Interviewer: A glutamate on a target helix sits amid a cluster of antibody side chains. It belongs to an OST-HTH/LOTUS domain-containing protein from Roseobacteraceae.

The target sequence is: AIPLILSAMEKIEQEDDWYALGPLGQYITAEHSDFDTRTYGHKKLSDLVKSLNEFETRKSGAQLHIRRRP

The starting antibody Fv is: VH: EVQLVQSGAEVKKPGESLKISCKGSGYIFTYYYIGWVRQMPGKGLEWMGIIFPLTSNIRYSPSFQGQVTISADKSISTAYLQWSSLKASDTAMYYCARDYSRTGPTPYGIWGQGTMVTVSS VL: DIQMTQSPSTLSASVGDRVTITCRASQSINNRLAWYQQRPGKAPKLLIYKASNLVSGVPSRFSGSGSGTEFTLTISSLQPDDFATYYCQHYSKRKPTATFGQGTKVEIK

Structure prediction before any mutation:
Amino acid sequence: AIPLILSAMEKIEQEDDWYALGPLGQYITAEHSDFDTRTYGHKKLSDLVKSLNEFETRKSGAQLHIRRRP
Amino acid sequence: EVQLVQSGAEVKKPGESLKISCKGSGYIFTYYYIGWVRQMPGKGLEWMGIIFPLTSNIRYSPSFQGQVTISADKSISTAYLQWSSLKASDTAMYYCARDYSRTGPTPYGIWGQGTMVTVSS
Amino acid sequence: DIQMTQSPSTLSASVGDRVTITCRASQSINNRLAWYQQRPGKAPKLLIYKASNLVSGVPSRFSGSGSGTEFTLTISSLQPDDFATYYCQHYSKRKPTATFGQGTKVEIK
Repeated sequence: AIPLILSAMEKIEQEDDWYALGPLGQYITAEHSDFDTRTYGHKKLSDLVKSLNEFETRKSGAQLHIRRRP
Repeated sequence: EVQLVQSGAEVKKPGESLKISCKGSGYIFTYYYIGWVRQMPGKGLEWMGIIFPLTSNIRYSPSFQGQVTISADKSISTAYLQWSSLKASDTAMYYCARDYSRTGPTPYGIWGQGTMVTVSS
Repeated sequence: DIQMTQSPSTLSASVGDRVTITCRASQSINNRLAWYQQRPGKAPKLLIYKASNLVSGVPSRFSGSGSGTEFTLTISSLQPDDFATYYCQHYSKRKPTATFGQGTKVEIK
């Protein structure tokens, strides 16, 4: 799962380290139509990314944001 | 320990091809950008381009677009810089460098030792 | 494209001097600026990132300041190991991805 998330972050090319989870998930599924968070033991993308030590999350308004843990 | 080890010095003639290497160790190679930097004798640093080995996405400085090829082989944790036809003006030190920040692509916190390329007729 | 201009190009100083090097960007780069030291015959070494953040292991006599278009590297009390060439660098996740300044050589007076 980490390689898929890193690939999406790299392709989006935004300056801000914090990525909105919705657009990130849409990019992953557009590139990898067989992507399913349940393959990794989680029902939601938000639960999956929170389980990965590579990333940290924060809530910004109504949306969850993610970045690589510094 | 995290290292970038470059291939040895090269002495070439104009028109010859060349591929120099940069091998990363001590970290997950595909998780970090690798950049290439030229330094002509007695001159400053010039950013040439960058690759993200996981995706093979490459960006070139406009000054180097079409002049060199950047690539990587993930299976051996190695990035490459190559010329199809060297010119005398390609004489320089070439460094590879890895992102300091996990959020890349720059700045460069880990540097190779450099590869001196001399092109003379 | 973004141009990075350093001043001065060359600077003569004595051990113990306070040294200031300036880097100017042709357009705002926020805080996306790094400083490198290069000793003769050696690869560059990253000193500062995000304009003011000191890299672990770099002596505290080095500091960076500025944002937008004007940035400063300061060495509070120059040491023998500090005679070197210093480069600023703009960096970005977008294009243009990186640009180095032309360098500032710090020489013994």

How do they meet?

Designer: All structures and outcomes here are inferred by computation, not measured. Numbering is sequential along each chain; HC and LC mark the antibody's heavy and light chains, and unmarked residues are the target's. That glutamate is E10, touched by HC Y33, F52, T55 and N57. The HC also covers I2, P3 and L6 and reaches R68, while the LC meets the acidic loop from E13 to D17. Each step is compared with the reference, the best design so far.

Interviewer: Is the predicted effect of LC K93R on affinity positive, negative or null?

Designer: Null, so the reference stays. In CDR-L3, either side chain lies against Q14 and E15 and forms a salt bridge with D17. Arginine adds hydrogen bonds to Y19 and the Q14 backbone, without evident benefit.

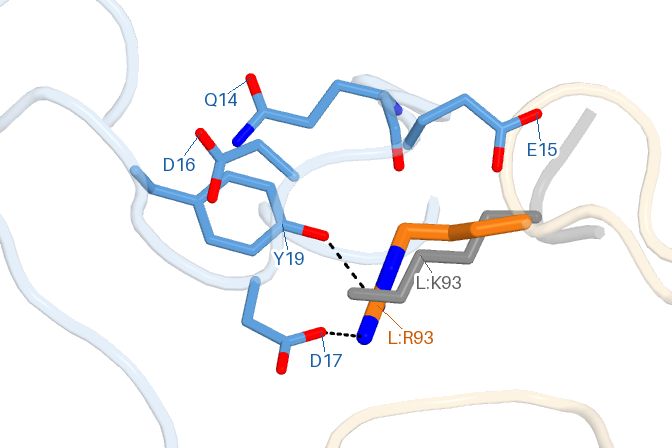
LC K93R near Q14, E15, D17 and Y19, with the old side chain gray, the new one orange and target residues blue. Each close-up shows one of several predicted models, with close polar atoms joined by dashes; the description keeps to bonds found in a majority of the models.

Interviewer: Is a variant with HC R102P, LC K93R and LC P96H predicted to bind more strongly?

Designer: Yes, and it becomes the reference. In CDR-H3, HC R102 pairs with E54 but sits near the like-charged R68; proline gives up that salt bridge and rests against R67 and P70. LC H96 reaches E10 and bonds to its backbone, where proline has no lasting contact. LC R93 holds the E15 backbone. Relieved repulsion and the new E10 contact may both help, but neither is tested alone.

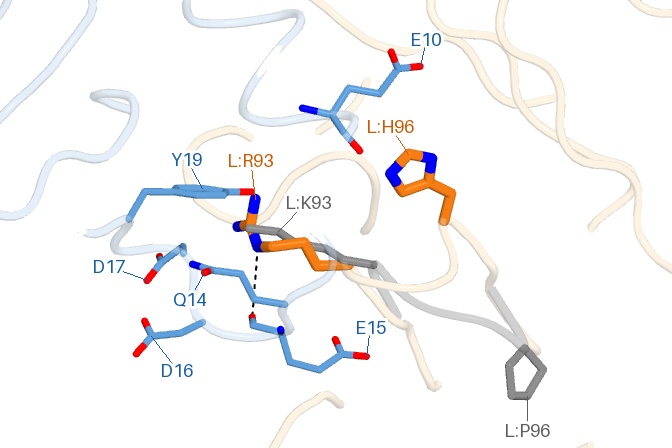
LC K93R and P96H with E10, Q14, E15 and D17.

Interviewer: Describe the change in predicted affinity from HC R59Y.

Designer: It rises, and the tyrosine is kept. This CDR-H2 arginine pairs with E13 at the start, but has no stable partner in the reference. Tyrosine hydrogen-bonds to E10, probably because its rigid ring presents the hydroxyl to the carboxylate.

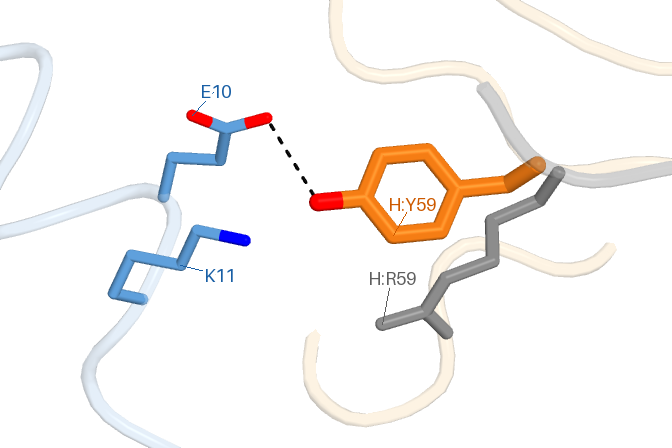
HC R59Y beside E10 and K11.

Interviewer: If you tried LC R32M, what would you anticipate for binding?

Designer: Essentially no predicted change, so arginine stays. Methionine loses this CDR-L1 position's salt bridge to E15 but still lies against it. The charge seems dispensable, though new hydrogen bonds from HC S101 and LC R93 may compensate.

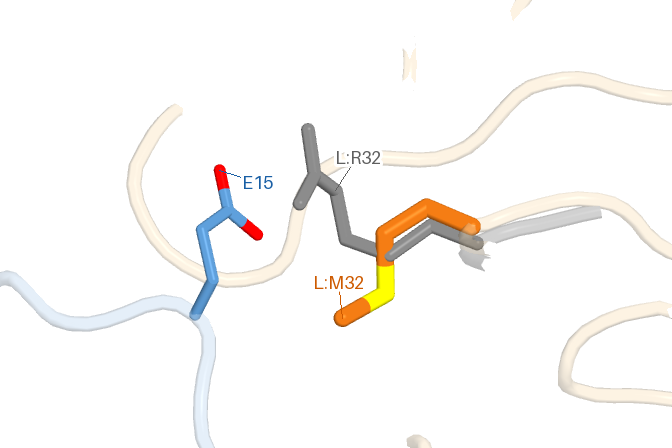
LC R32M beside E15.

Interviewer: Were the binder to carry HC Y33Q and P102G, how would it fare?

Designer: Likely worse than the reference. HC position 33 only grazes E10 either way. Glycine makes a backbone hydrogen bond to R68 but loses proline's packing against R67, R68 and P70. A looser loop could be the cost, though the glutamine may contribute.

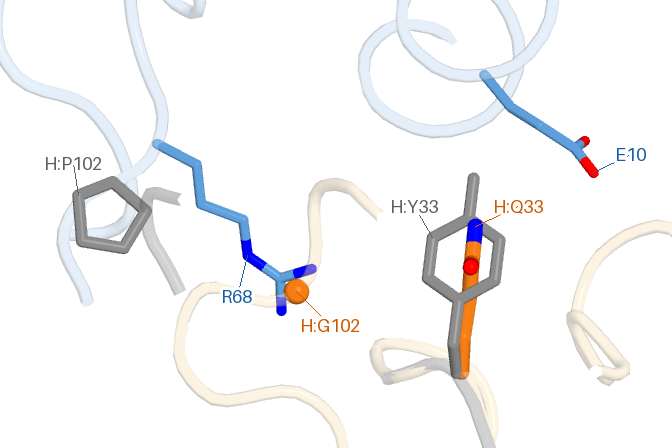
HC P102G and Y33Q near E10 and R68, with the old binder laid onto the new pose.

Interviewer: What is the predicted effect of HC P102F on affinity?

Designer: Negative. Phenylalanine retains the P70 contact but loses R67 and R68. The compact proline ring apparently fits against this strand better than a large aromatic does.

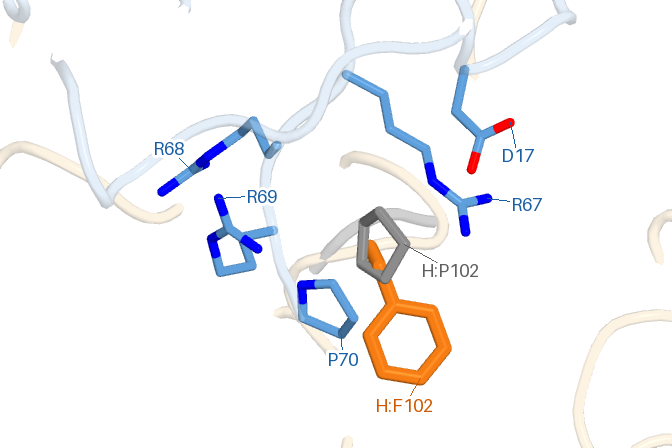
HC P102F near D17, R67, R68 and P70.

Interviewer: Is a variant with HC T55L, HC P102Y and LC R93K predicted to bind more strongly?

Designer: No, more weakly. HC L55 still touches S7 and E10 but lacks threonine's hydroxyl for bonding to E10. HC Y102, like phenylalanine, keeps only P70. LC K93 trades D17 packing for hydrogen bonds to Y19 and the D16 backbone. Since lysine and arginine look comparable earlier, I suspect the HC replacements.

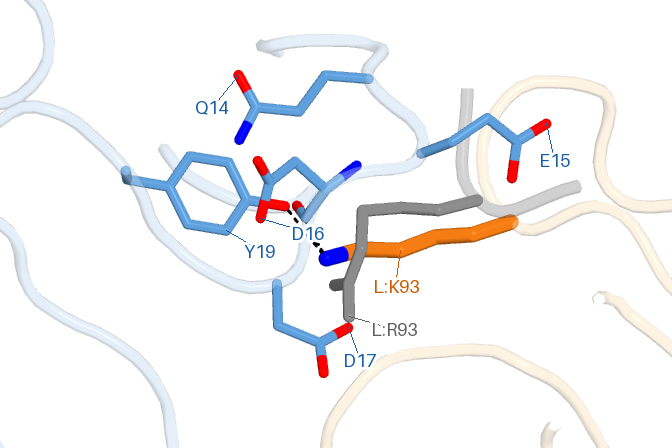
LC R93K beside Q14, E15, D16, D17 and Y19.

Interviewer: How does predicted affinity change with HC L54F and N57W?

Designer: It falls sharply, and the complex has no reliable predicted arrangement. In the reference, HC L54 rests on P3 and HC N57 hydrogen-bonds to E10. Larger rings might crowd the helix, but I can't tell which matters.

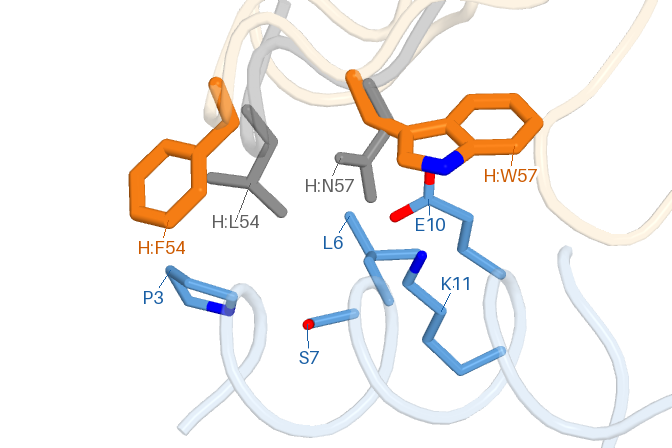
HC L54F and N57W near P3, L6 and E10, with the variant laid onto the earlier design's pose.

Interviewer: What would you anticipate from HC Y32N with LC R94P?

Designer: A decline in predicted binding. HC position 32 skims R68 either way. LC P94 keeps arginine's packing along E13 to E15 but loses its backbone hydrogen bonds to Q14 and E15, and LC R93 loses one too. Proline has no backbone NH to donate, which could explain this, though the asparagine may share responsibility.

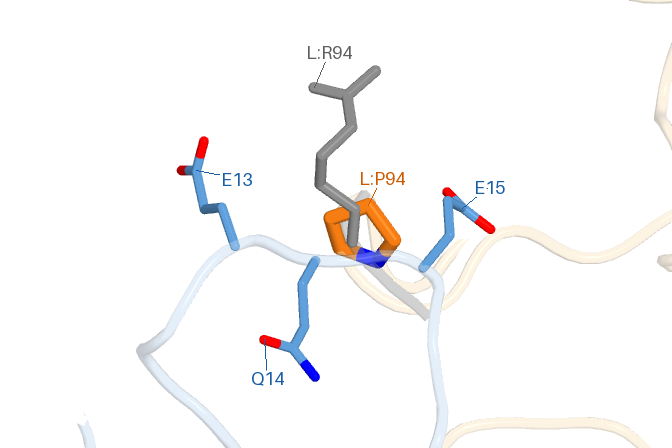
LC R94P beside E13, Q14 and E15.

Interviewer: How would the binder fare with HC T103S and P107L?

Designer: Likely better than the reference, so both carry forward. The direct contacts don't explain it: HC position 103 only brushes D17, and HC position 107 has no persistent target contact, before or after. Elsewhere, HC P102 gains D17, and LC R93 gains Q14 and the D16 backbone. Perhaps CDR-H3 settles differently.

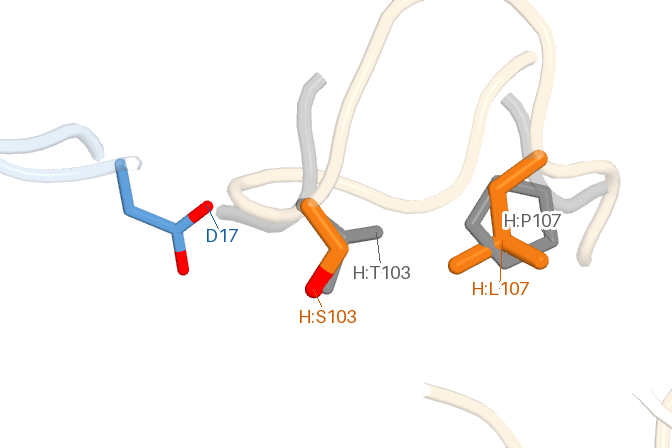
HC T103S and P107L, shown with D17.

Interviewer: Is the predicted effect of HC F52Y positive, negative or null?

Designer: Negative. Phenylalanine lies against both L6 and E10, while tyrosine keeps only E10. The added hydroxyl may shift the ring away from the greasy leucine.

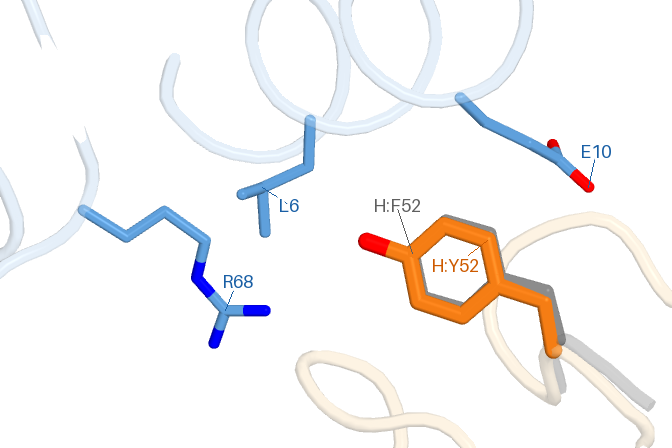
HC F52Y near L6, E10 and R68.

Interviewer: Is the HC L54A variant predicted to bind more strongly?

Designer: No, far more weakly, and its placement becomes uncertain. Leucine covers P3 and L6, and a methyl group is presumably too short to bury that hydrophobic patch.

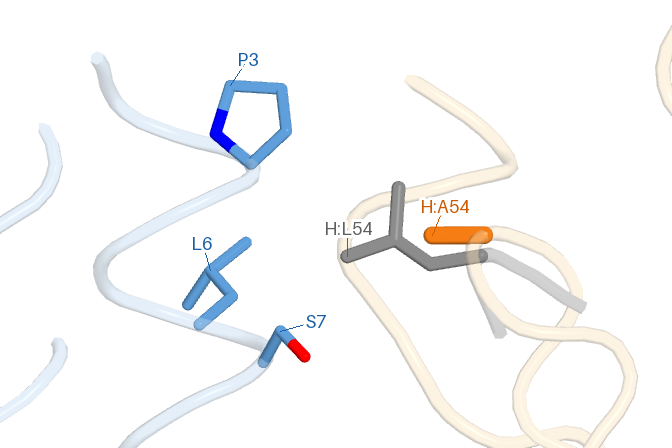
HC L54A near P3, L6 and S7.

Interviewer: Describe the change in predicted affinity from HC Y31V, HC P102V and LC R32N.

Designer: It drops steeply, leaving no trustworthy pose. In the reference, HC Y31 covers I2 and L6, HC P102 nestles among D17, R67, R68 and P70, and LC R32 holds E15. These replacements disturb separate parts of the site, so none can be singled out.

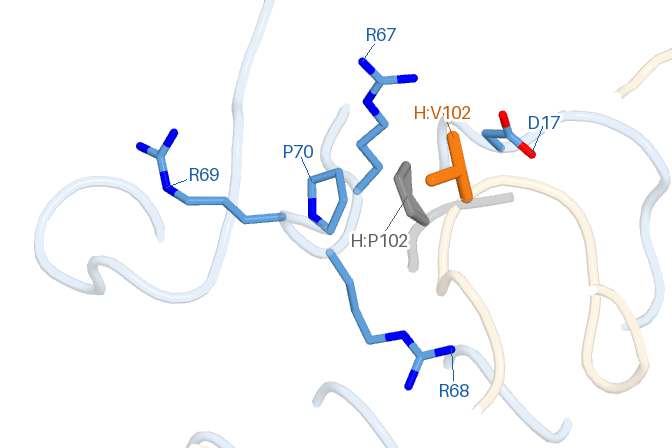
HC P102V near D17, R67, R68 and P70.

Interviewer: If you tried HC F52Y with Y59L, what would you expect?

Designer: A large predicted decline, with no dependable pose. Leucine cannot make the hydrogen bond from HC Y59 to E10. As HC F52Y alone costs less, losing that bond plausibly deepens the damage.

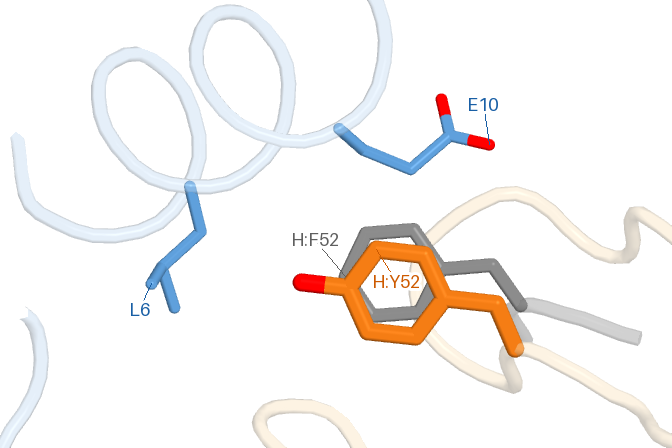
HC F52Y beside L6 and E10.

Interviewer: Were the binder to carry HC Y32H, how would it fare?

Designer: Likely far worse than the reference. This CDR-H1 tyrosine now lies against R68, while histidine scarcely reaches it. Tyrosine's larger ring makes a good face for arginine, though that loss may not explain the whole drop.

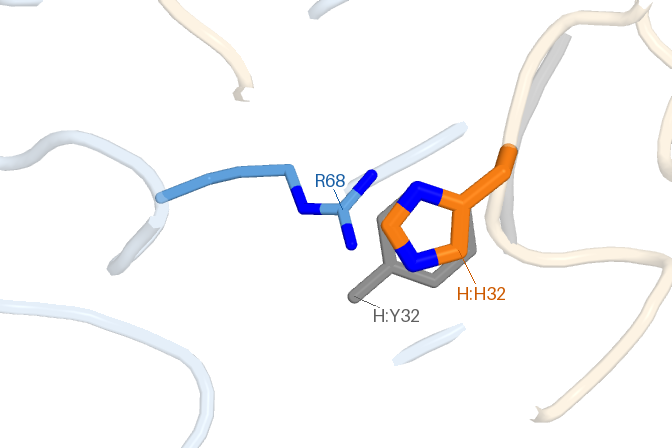
HC Y32H beside R68.

Interviewer: What is the predicted effect of HC Y59R with P102R?

Designer: Strongly negative. Both restore starting residues. HC R59 gives up the E10 hydrogen bond and finds no steady partner. HC R102 touches R67 and P70, loses D17 and R68, and brings positive charge close to R67. HC Y32 also loses R68. Lost contacts and repulsion probably combine.

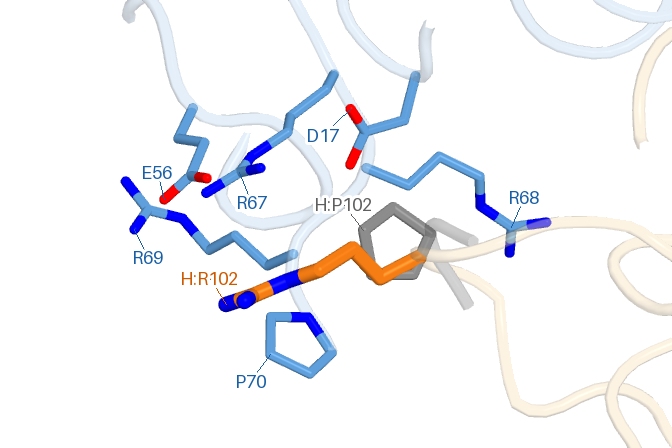
HC P102R near D17, R67, R68 and P70.

Interviewer: Is a variant with LC Y91I and R93H predicted to bind more strongly?

Designer: No, much more weakly. LC position 91 loses a faint touch on E15. LC H93 still holds E15 but loses Q14, the D16 backbone and the D17 salt bridge, as might be expected of a shorter, mostly neutral side chain. HC T55's bond to E10 also goes. Neither replacement is tested separately.

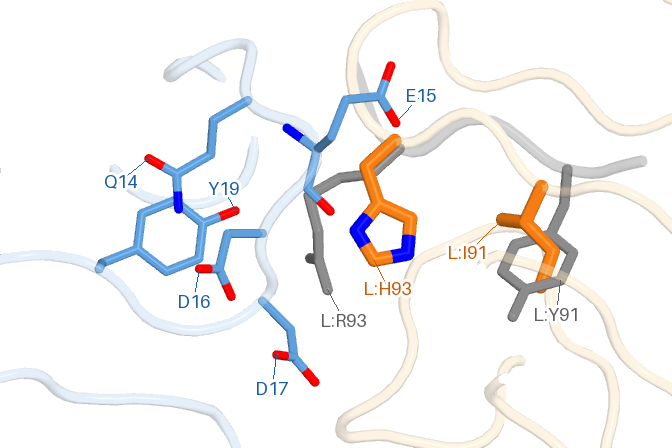
LC R93H and Y91I near Q14, E15, D16 and D17.

Interviewer: Which design comes out best?

Designer: The one with HC R59Y, R102P, T103S and P107L, plus LC K93R and P96H. It is predicted to bind far better than the start, with a confidently modelled interface.

Its sequence is: VH: EVQLVQSGAEVKKPGESLKISCKGSGYIFTYYYIGWVRQMPGKGLEWMGIIFPLTSNIYYSPSFQGQVTISADKSISTAYLQWSSLKASDTAMYYCARDYSPSGPTLYGIWGQGTMVTVSS VL: DIQMTQSPSTLSASVGDRVTITCRASQSINNRLAWYQQRPGKAPKLLIYKASNLVSGVPSRFSGSGSGTEFTLTISSLQPDDFATYYCQHYSRRKHTATFGQGTKVEIK

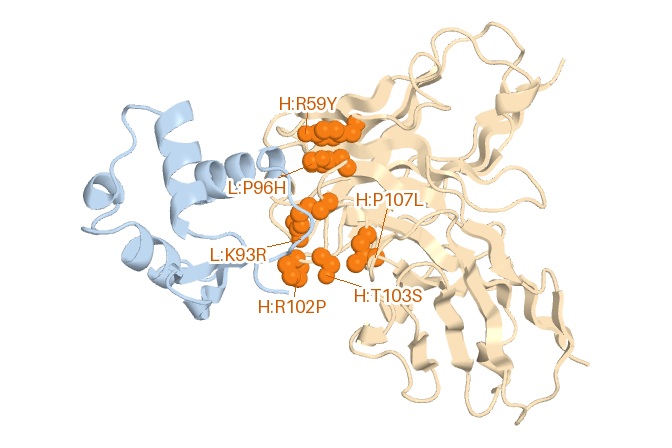
The whole final complex, with the target pale blue, the binder pale orange and side chains that differ from the start as orange spheres.

Interviewer: What does this target want from a binder?

Designer: On the helix, the predictions favor hydrophobic cover for I2, P3 and L6 from HC Y31, F52 and L54. Around E10 they favor neutral hydrogen-bond donors, HC T55, N57 and Y59, with LC H96 alongside. Near R67 and R68 they prefer a tyrosine ring at HC 32 and compact, uncharged proline at HC 102. The acidic loop suits a long, positive side chain at LC 93 and a backbone able to hydrogen-bond at LC 94, while the charge at LC 32 seems optional.

The single replacements argue against shrinking HC L54, adding a hydroxyl to HC F52, or putting histidine at HC 32 or a bulky aromatic at HC 102. Less certainly, the combined ones warn against removing donors around E10, placing proline at LC 94, or bringing positive charge up to the target's arginines.